# Substitutions in a minibinder against an HMA domain-containing protein

The starting design is a 91-residue minibinder that lays its first strand alongside a strand of its target, an HMA domain-containing protein.

Starting design: SPDDEEAERIRKERVVREGKVGFFLILTDEGDVPVLAAPPSASEEEVERYFLYTLSKVRQVYESEGDRAKLEKAERKLRSLYEEIIARLRQ

Target: MPMSRTDQAPSVDLTVDRARDGEAAVQVEAAESELRRLGLEDLRVHHHGDLARIEATHTELPVVASEPLRGEVLRAVRSAGFRLVALDLGTPPDPGA

Structure prediction before any mutation:
Amino acid sequence: MPMSRTDQAPSVDLTVDRARDGEAAVQVEAAESELRRLGLEDLRVHHHGDLARIEATHTELPVVASEPLRGEVLRAVRSAGFRLVALDLGTPPDPGA
Amino acid sequence: SPDDEEAERIRKERVVREGKVGFFLILTDEGDVPVLAAPPSASEEEVERYFLYTLSKVRQVYESEGDRAKLEKAERKLRSLYEEIIARLRQ
Repeated sequence: MPMSRTDQAPSVDLTVDRARDGEAAVQVEAAESELRRLGLEDLRVHHHGDLARIEATHTELPVVASEPLRGEVLRAVRSAGFRLVALDLGTPPDPGA
Repeated sequence: SPDDEEAERIRKERVVREGKVGFFLILTDEGDVPVLAAPPSASEEEVERYFLYTLSKVRQVYESEGDRAKLEKAERKLRSLYEEIIARLRQ
């Protein structure tokens, strides 16, 4: 038996995990569908439990962060069941790449 | 507000658990709440790089609106979060 972290699984109910994955997929699709109805076809929704993380293009970030779209996005994503809505501002490029 | 603080805590925990460094604007009915998160395994160099990148994105978002007060508030919050993360990494 290894003395460090191992593949030993914690006590996790796989049935509950699959149900949560299915519910998450429904929430994401609902949120993205609402965003598409607003004309925001390039926005991607990422599920983090109660939080929806919105990934947008660099050109769309200022637009989505400004009214009136900001309020529409907040309402649309909440209507899909998310409590919290975050705009992801992106990540820096890797300096060694 | 208490809801904003709880939201920030939950988001930080989930982003850290998933191993991401990130800067986000939490949208609320009362305004935007900037948040910066980093996992315990992140290097100080990585956090600094992300912090500087995120500053540029915050400017991109708020300077297009011409709202200097929002920009200054977001920059102060982002710097405070950066310093908190660096302090924790040095423990």

Binder Phe23, Leu25 and Leu27 form backbone hydrogen bonds with target Leu89, Leu87 and Val85. The binder's first helix rests against target His48, Leu51 and Leu84, while its second reaches the regions around target Pro62 and Pro92.

All structures and binding changes here come from computational prediction rather than measurement. Each variant is made from the current lead, initially the starting design.

## Leucine 25 to arginine

Problem: Binder Leu25 pairs with target Leu87 and leans on Leu89. Changing it to arginine would impair recognition. True?

Solution: True, predicted recognition is impaired. Arginine keeps both contacts, although the first helix loses some packing. A charged group may be poorly suited to this nonpolar stretch of the target.

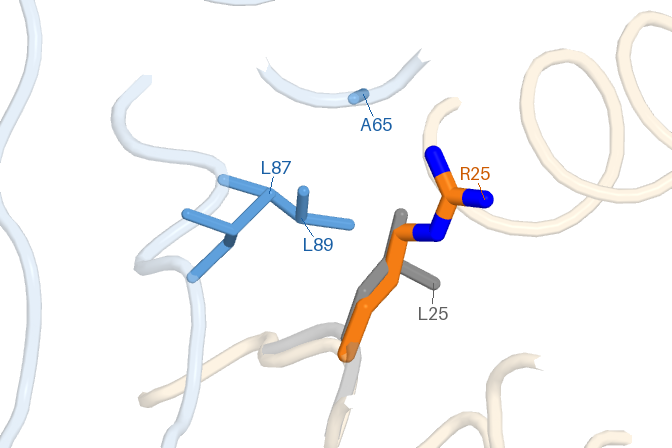
Leucine 25 to arginine, with the old side chain gray, the new one orange, and target Ala65, Leu87 and Leu89 blue. Dashes in these pictures mark polar contacts in a single prediction; only those that persist from model to model count as bonds in the text.

## Tyrosine 50 to asparagine

Problem: Tyr50, in the binder's second helix, touches target Thr91 and Pro92. How does asparagine here compare with the current lead?

Solution: It probably matches the lead. Asparagine retains only the Pro92 contact, suggesting that the aromatic ring is dispensable.

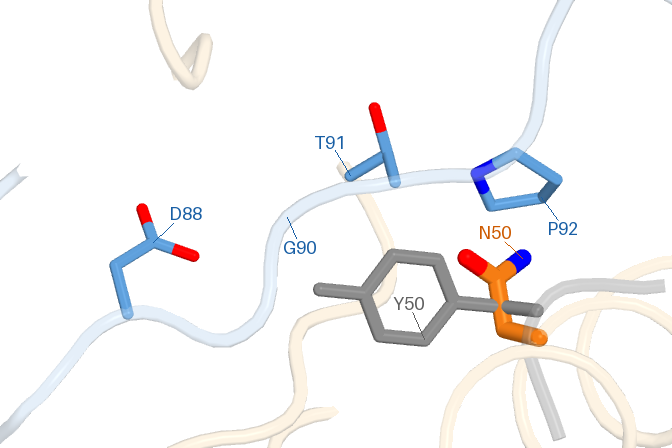
Tyrosine 50 to asparagine, beside target Gly90, Thr91 and Pro92.

## Aspartate 32 to glycine

Problem: Asp32, in the binder's second strand, forms a salt bridge with target Arg70. Which direction does binding move with glycine?

Solution: Downward, in the prediction. Glycine makes no lasting contact, and binder Thr28 loses its hydrogen bond to Arg70. Binder Glu65 pairs with that arginine instead, apparently without compensating.

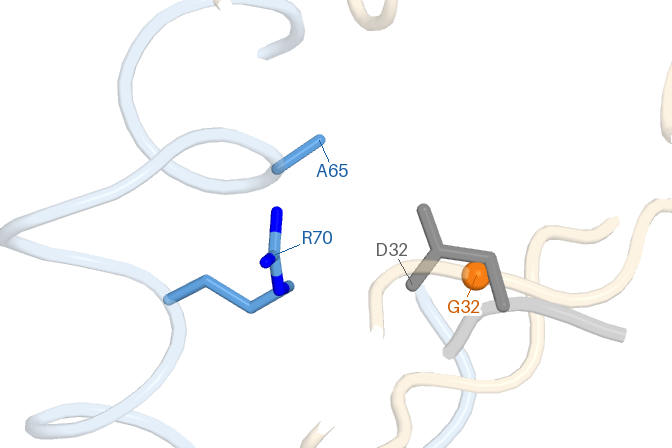
Aspartate 32 to glycine, with target Ala65 and Arg70.

## Arginine 49 to valine and lysine 57 to leucine

Problem: In the binder's second helix, Arg49 contacts target Pro92, Pro93 and Pro95, and Lys57 hydrogen-bonds to target His58. Substituting valine and leucine, respectively, would impair recognition. True?

Solution: Not true; modelled recognition stays steady. Val49 keeps only Pro92, while Leu57 meets target Leu61, Pro62 and Leu89. New packing may offset the lost contacts.

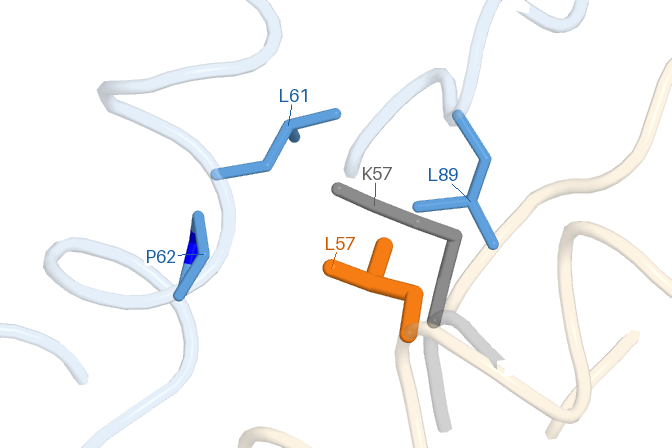
Lysine 57 to leucine near target Leu61, Pro62 and Leu89, with the old binder overlaid on the new pose.

## Arginine 11 to aspartate

Problem: Arg11, in the binder's first helix, lies against target Leu51. Evaluate aspartate here against the current lead.

Solution: It probably performs about as well. Aspartate has no stable partner, while binder Glu6 gains a salt bridge to target Arg83. The arginine's packing seems to contribute little.

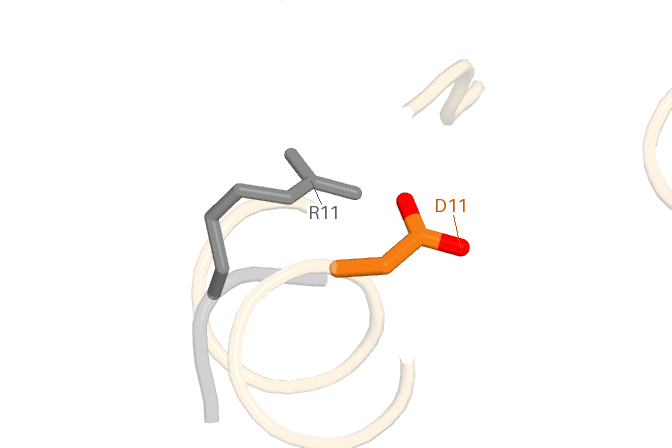
Arginine 11 to aspartate, with the old binder overlaid on the new pose and no target residue near enough to draw.

## Threonine 28 to leucine and glutamate 65 to asparagine

Problem: Binder Thr28, in the first strand, hydrogen-bonds to target Arg70; Glu65, in the second helix, touches target Ser66. Where does binding move with leucine and asparagine, respectively?

Solution: Nowhere; predicted binding stays flat. Asn65 hydrogen-bonds to Ser66. Leu28 keeps the Arg70 bond, which uses the binder's backbone and so probably needs no particular side chain.

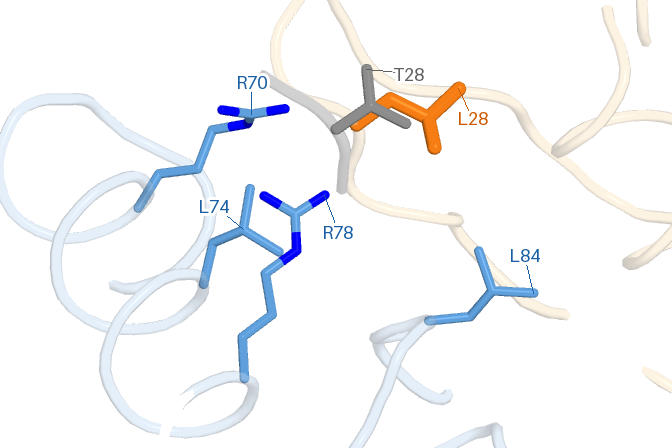
Threonine 28 to leucine, with target Arg70, Leu74, Arg78 and Leu84.

## Phenylalanine 23 to glycine and serine 64 to methionine

Problem: Binder Phe23 pairs with and rests against target Leu89; Ser64, in the second helix, grazes target Pro62. Substituting glycine and methionine, respectively, would impair recognition. True?

Solution: Not true; predicted recognition improves greatly, and both substitutions enter the current lead. Gly23 keeps the backbone bond, and Met64 settles against Pro62. The first helix trades several packing contacts for others, including salt bridges to target Asp50 and Arg83. Methionine's nonpolar reach may help, as may removing a bulky ring, but their effects cannot be separated.

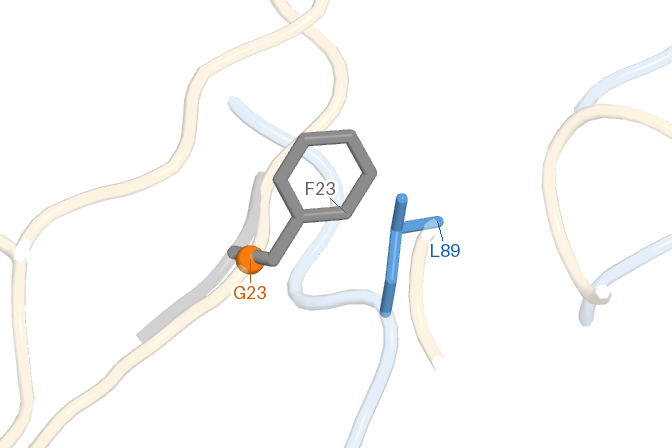
Phenylalanine 23 to glycine, beside target Leu89.

## Arginine 9 to serine

Problem: Arg9, in the binder's first helix, pairs with target Asp50 but lies near target Arg83. How does serine compare?

Solution: It probably equals the current lead. Serine engages neither residue, so losing an attraction and a repulsion may balance out.

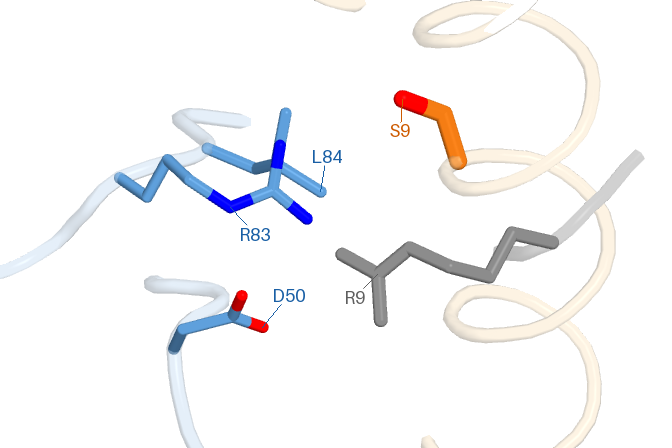
Arginine 9 to serine, with target Asp50, Arg83 and Leu84.

## Phenylalanine 24 to lysine and leucine 27 to glutamine

Problem: On the binder's first strand, Phe24 touches target Arg53 and Asp88, and Leu27 nestles among target Arg70, Leu74, Val85 and Leu87. Which way does binding move with lysine and glutamine, respectively?

Solution: Sharply downward, by prediction. The binder can no longer be placed reliably, so its new contacts are unknown. Losing two hydrophobic side chains plausibly undermines the central strand, though neither substitution can be blamed alone.

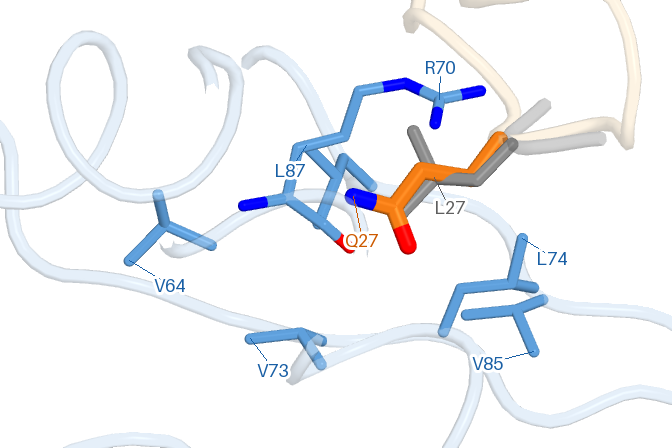
Leucine 27 to glutamine, overlaid on the earlier pose near target Arg70, Leu74, Val85 and Leu87.

## Tyrosine 50 to glutamate

Problem: Binder Tyr50 sits against Thr91 and Pro92 in a target loop. Changing it to glutamate would impair recognition. True?

Solution: Not true; computed recognition holds steady. Glutamate keeps the Thr91 contact, and this position appears to accept a charge.

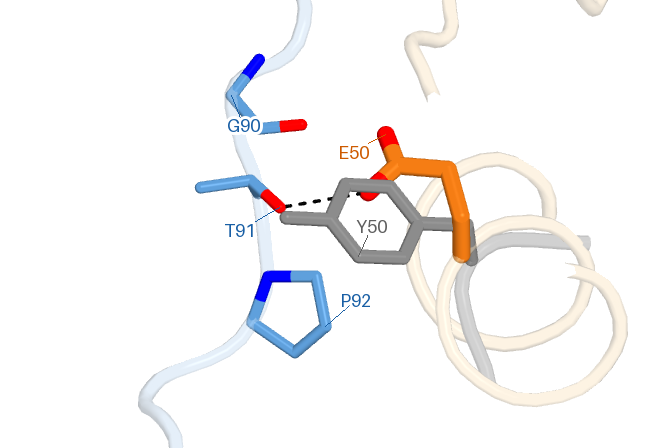
Tyrosine 50 to glutamate, beside target Gly90, Thr91 and Pro92.

## Glycine 31 to aspartate and lysine 57 to valine

Problem: Binder Gly31, in the second strand, bonds through its backbone to target Arg70; binder Lys57 contacts target His58, Leu61 and Leu89. Evaluate aspartate and valine in their respective places.

Solution: The variant probably matches the current lead. Asp31 loses the bond and Val57 keeps only Leu89. A new hydrogen bond from binder Tyr53 to His58 may partly compensate.

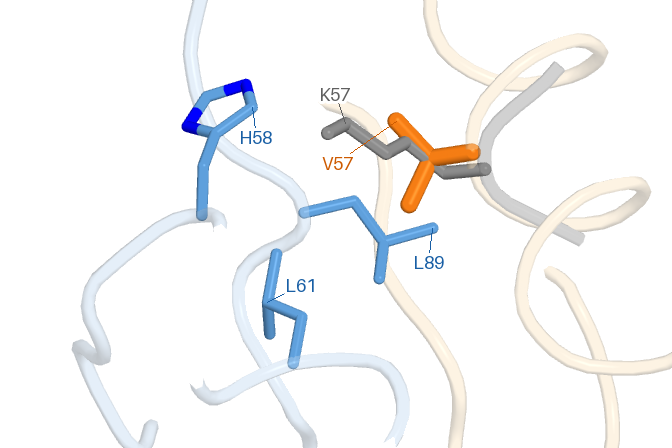
Lysine 57 to valine, with target His58, Leu61 and Leu89.

## Arginine 49 to phenylalanine

Problem: Binder Arg49 stretches along target Pro92 and Pro95. Which direction does binding move with phenylalanine?

Solution: Predicted binding moves downward. The ring touches only Pro92, but so does valine in the tolerated double substitution, so the contacts do not readily explain the decline.

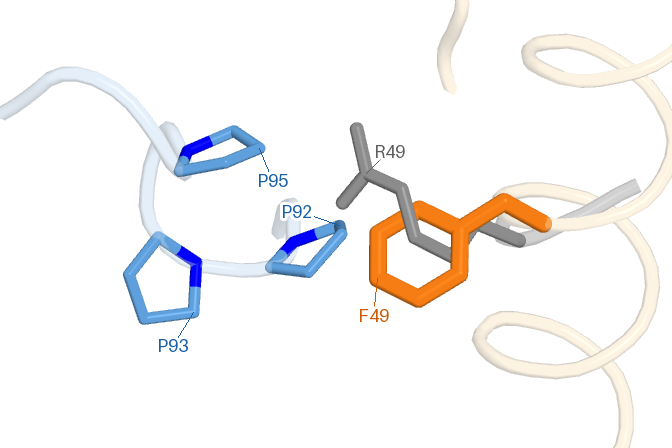
Arginine 49 to phenylalanine, near target Pro92, Pro93 and Pro95.

## Leucine 27 to lysine

Problem: Binder Leu27 contacts target Arg70, Leu74, Val85 and Leu87. Changing it to lysine would impair recognition. True?

Solution: Not true; recognition is expected to hold. Lysine preserves strand pairing, lies against target Val73, Leu74 and Val85, and hydrogen-bonds to the backbone of target Val64. Its long carbon chain may stand in for leucine.

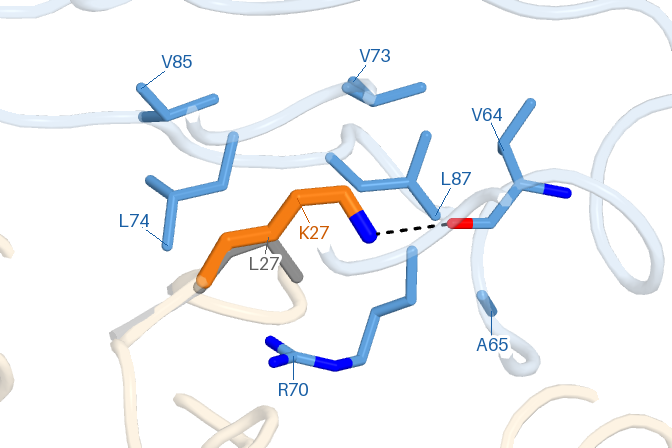
Leucine 27 to lysine, among target Val64, Val73, Leu74 and Val85.

## Arginine 14 to leucine and tyrosine 50 to alanine

Problem: Binder Arg14, in the first helix, just brushes target His48; binder Tyr50 touches target Thr91 and Pro92. How do leucine and alanine, respectively, fare against the current lead?

Solution: Together they probably match it. Leu14 rests on target His48 and Leu51, while Ala50 scarcely reaches Pro92. The effects may be small or may cancel.

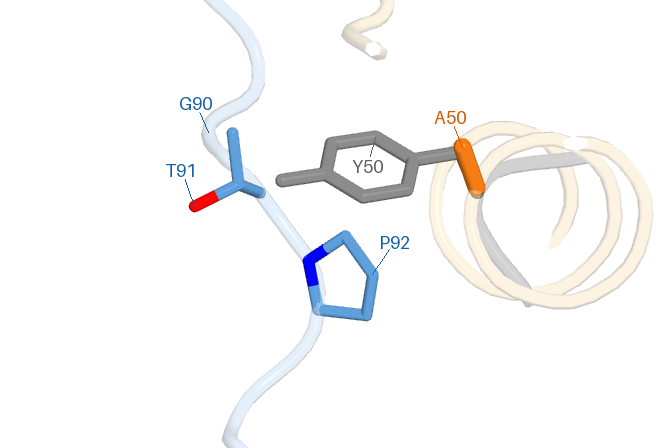
Tyrosine 50 to alanine, beside target Gly90, Thr91 and Pro92.

## Arginine 11 to leucine

Problem: In the current lead, binder Arg11 has no lasting target contact. Which way does binding move with leucine?

Solution: Upward, in the prediction, and this variant becomes the current lead. Leu11 packs against target Leu51, and binder Asp3 gains a salt bridge to target Arg83 and contact with target Leu84. A nonpolar side chain probably seats the first helix on this patch better than arginine or aspartate does.

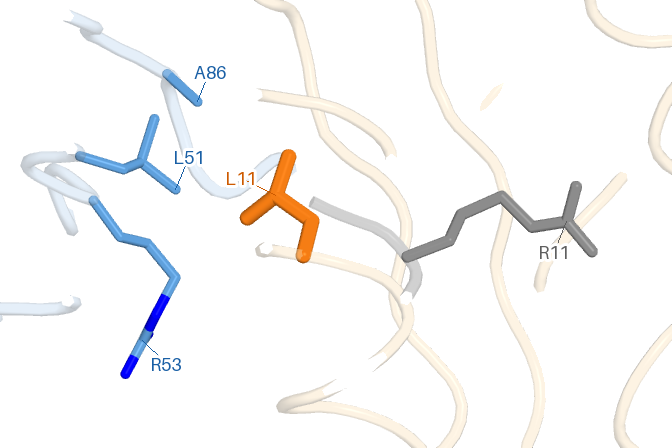
Arginine 11 to leucine near target Leu51, Arg53 and Ala86, with the old binder overlaid on the new pose.

## Aspartate 29 to glutamine

Problem: Asp29, in a binder loop, forms a salt bridge with target Arg78. Changing it to glutamine would impair recognition. True?

Solution: Not true; predicted recognition stays level. Glutamine loses the bridge and only skims target Leu74, suggesting that this charge pair adds little.

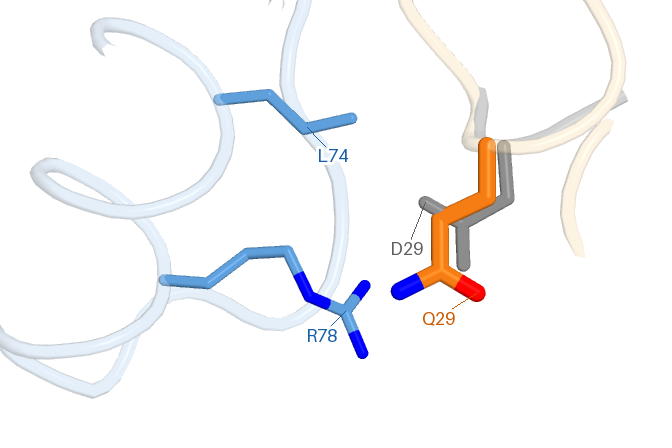
Aspartate 29 to glutamine, with target Leu74 and Arg78.

## Threonine 28 to lysine

Problem: The backbone of binder Thr28 hydrogen-bonds to target Arg70. Evaluate lysine here.

Solution: It probably ties with the current lead. The bond survives, as it does with leucine, again suggesting that the side chain matters little.

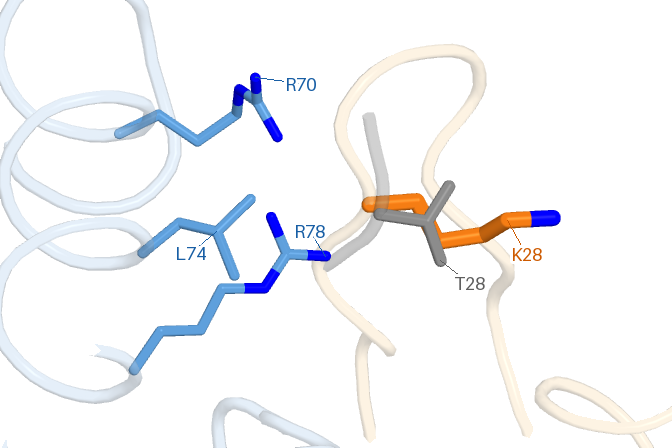
Threonine 28 to lysine, near target Arg70, Leu74 and Arg78.

## Aspartate 29 to alanine and arginine 49 to methionine

Problem: Binder Asp29 pairs with target Arg78, and binder Arg49 touches target Pro95. Where does binding move with alanine and methionine, respectively?

Solution: Nowhere; modelled binding stays flat. Ala29 gives up the seemingly optional bridge, while Met49 lies along target Pro92 and Pro95. Its flexible chain may mimic arginine's better than a rigid ring can.

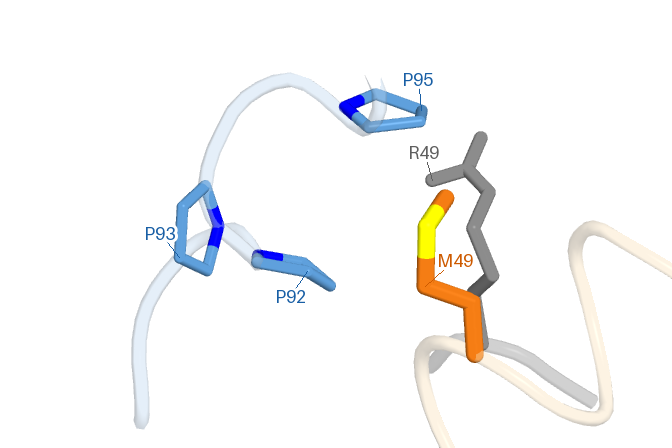
Arginine 49 to methionine, near target Pro92, Pro93 and Pro95.

## Glutamate 6 to lysine and glutamate 65 to aspartate

Problem: Binder Glu6, in the first helix, contacts target Arg83 and Leu84 near the like-charged Asp50; binder Glu65 grazes target Ala65, Ser66 and Glu67. Substituting lysine and aspartate, respectively, would impair recognition. True?

Solution: Not true; computed recognition is about the same. Lys6 keeps Leu84 and bridges to Asp50 instead of Arg83, probably an even exchange. Asp65 remains at the fringe of the interface.

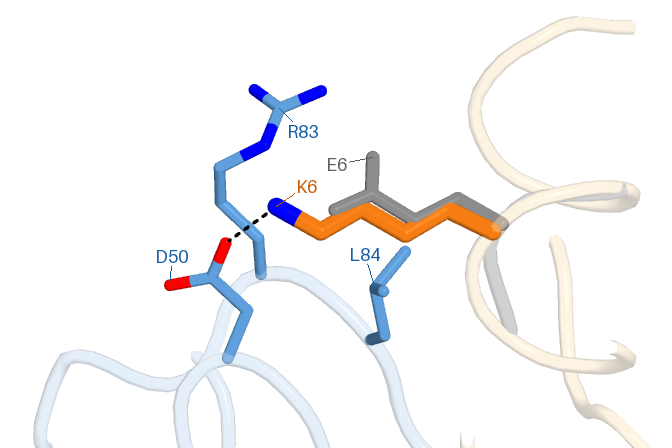
Glutamate 6 to lysine, with target Asp50, Arg83 and Leu84.

## What this target wants from a binder

The best design carries arginine 11 to leucine, phenylalanine 23 to glycine and serine 64 to methionine. Its interface is confidently modelled, and its predicted binding is far better than the starting design's.

Final design: SPDDEEAERILKERVVREGKVGGFLILTDEGDVPVLAAPPSASEEEVERYFLYTLSKVRQVYEMEGDRAKLEKAERKLRSLYEEIIARLRQ

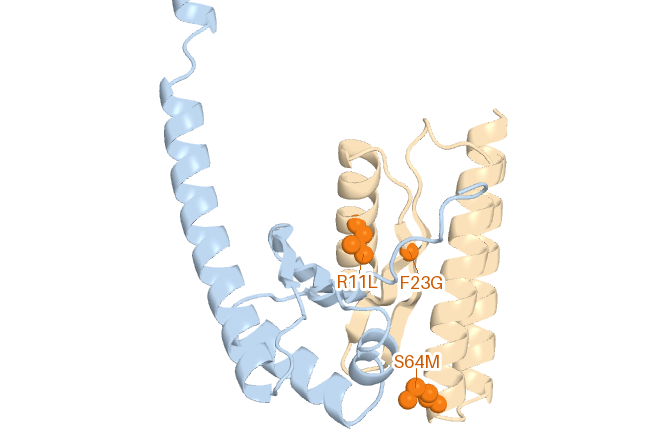
The whole final complex, with the target pale blue, the binder pale orange and the substituted side chains as orange spheres.

The predictions favor a binder strand paired with target Val85, Leu87 and Leu89, carrying hydrophobic side chains at positions 24 and 25 and leucine or lysine at 27. The case for Phe24 is indirect, since it is never changed alone. On either side, they favor binder Leu11 against target Leu51, Asp32 paired with target Arg70, and Met64 against target Pro62 in combination with binder Gly23.

Binder positions 9, 28, 29 and 50 appear tolerant, so a visible contact, even a salt bridge, need not carry the interface. The predictions argue against arginine at 25, glycine at 32, phenylalanine at 49, and lysine at 24 combined with glutamine at 27.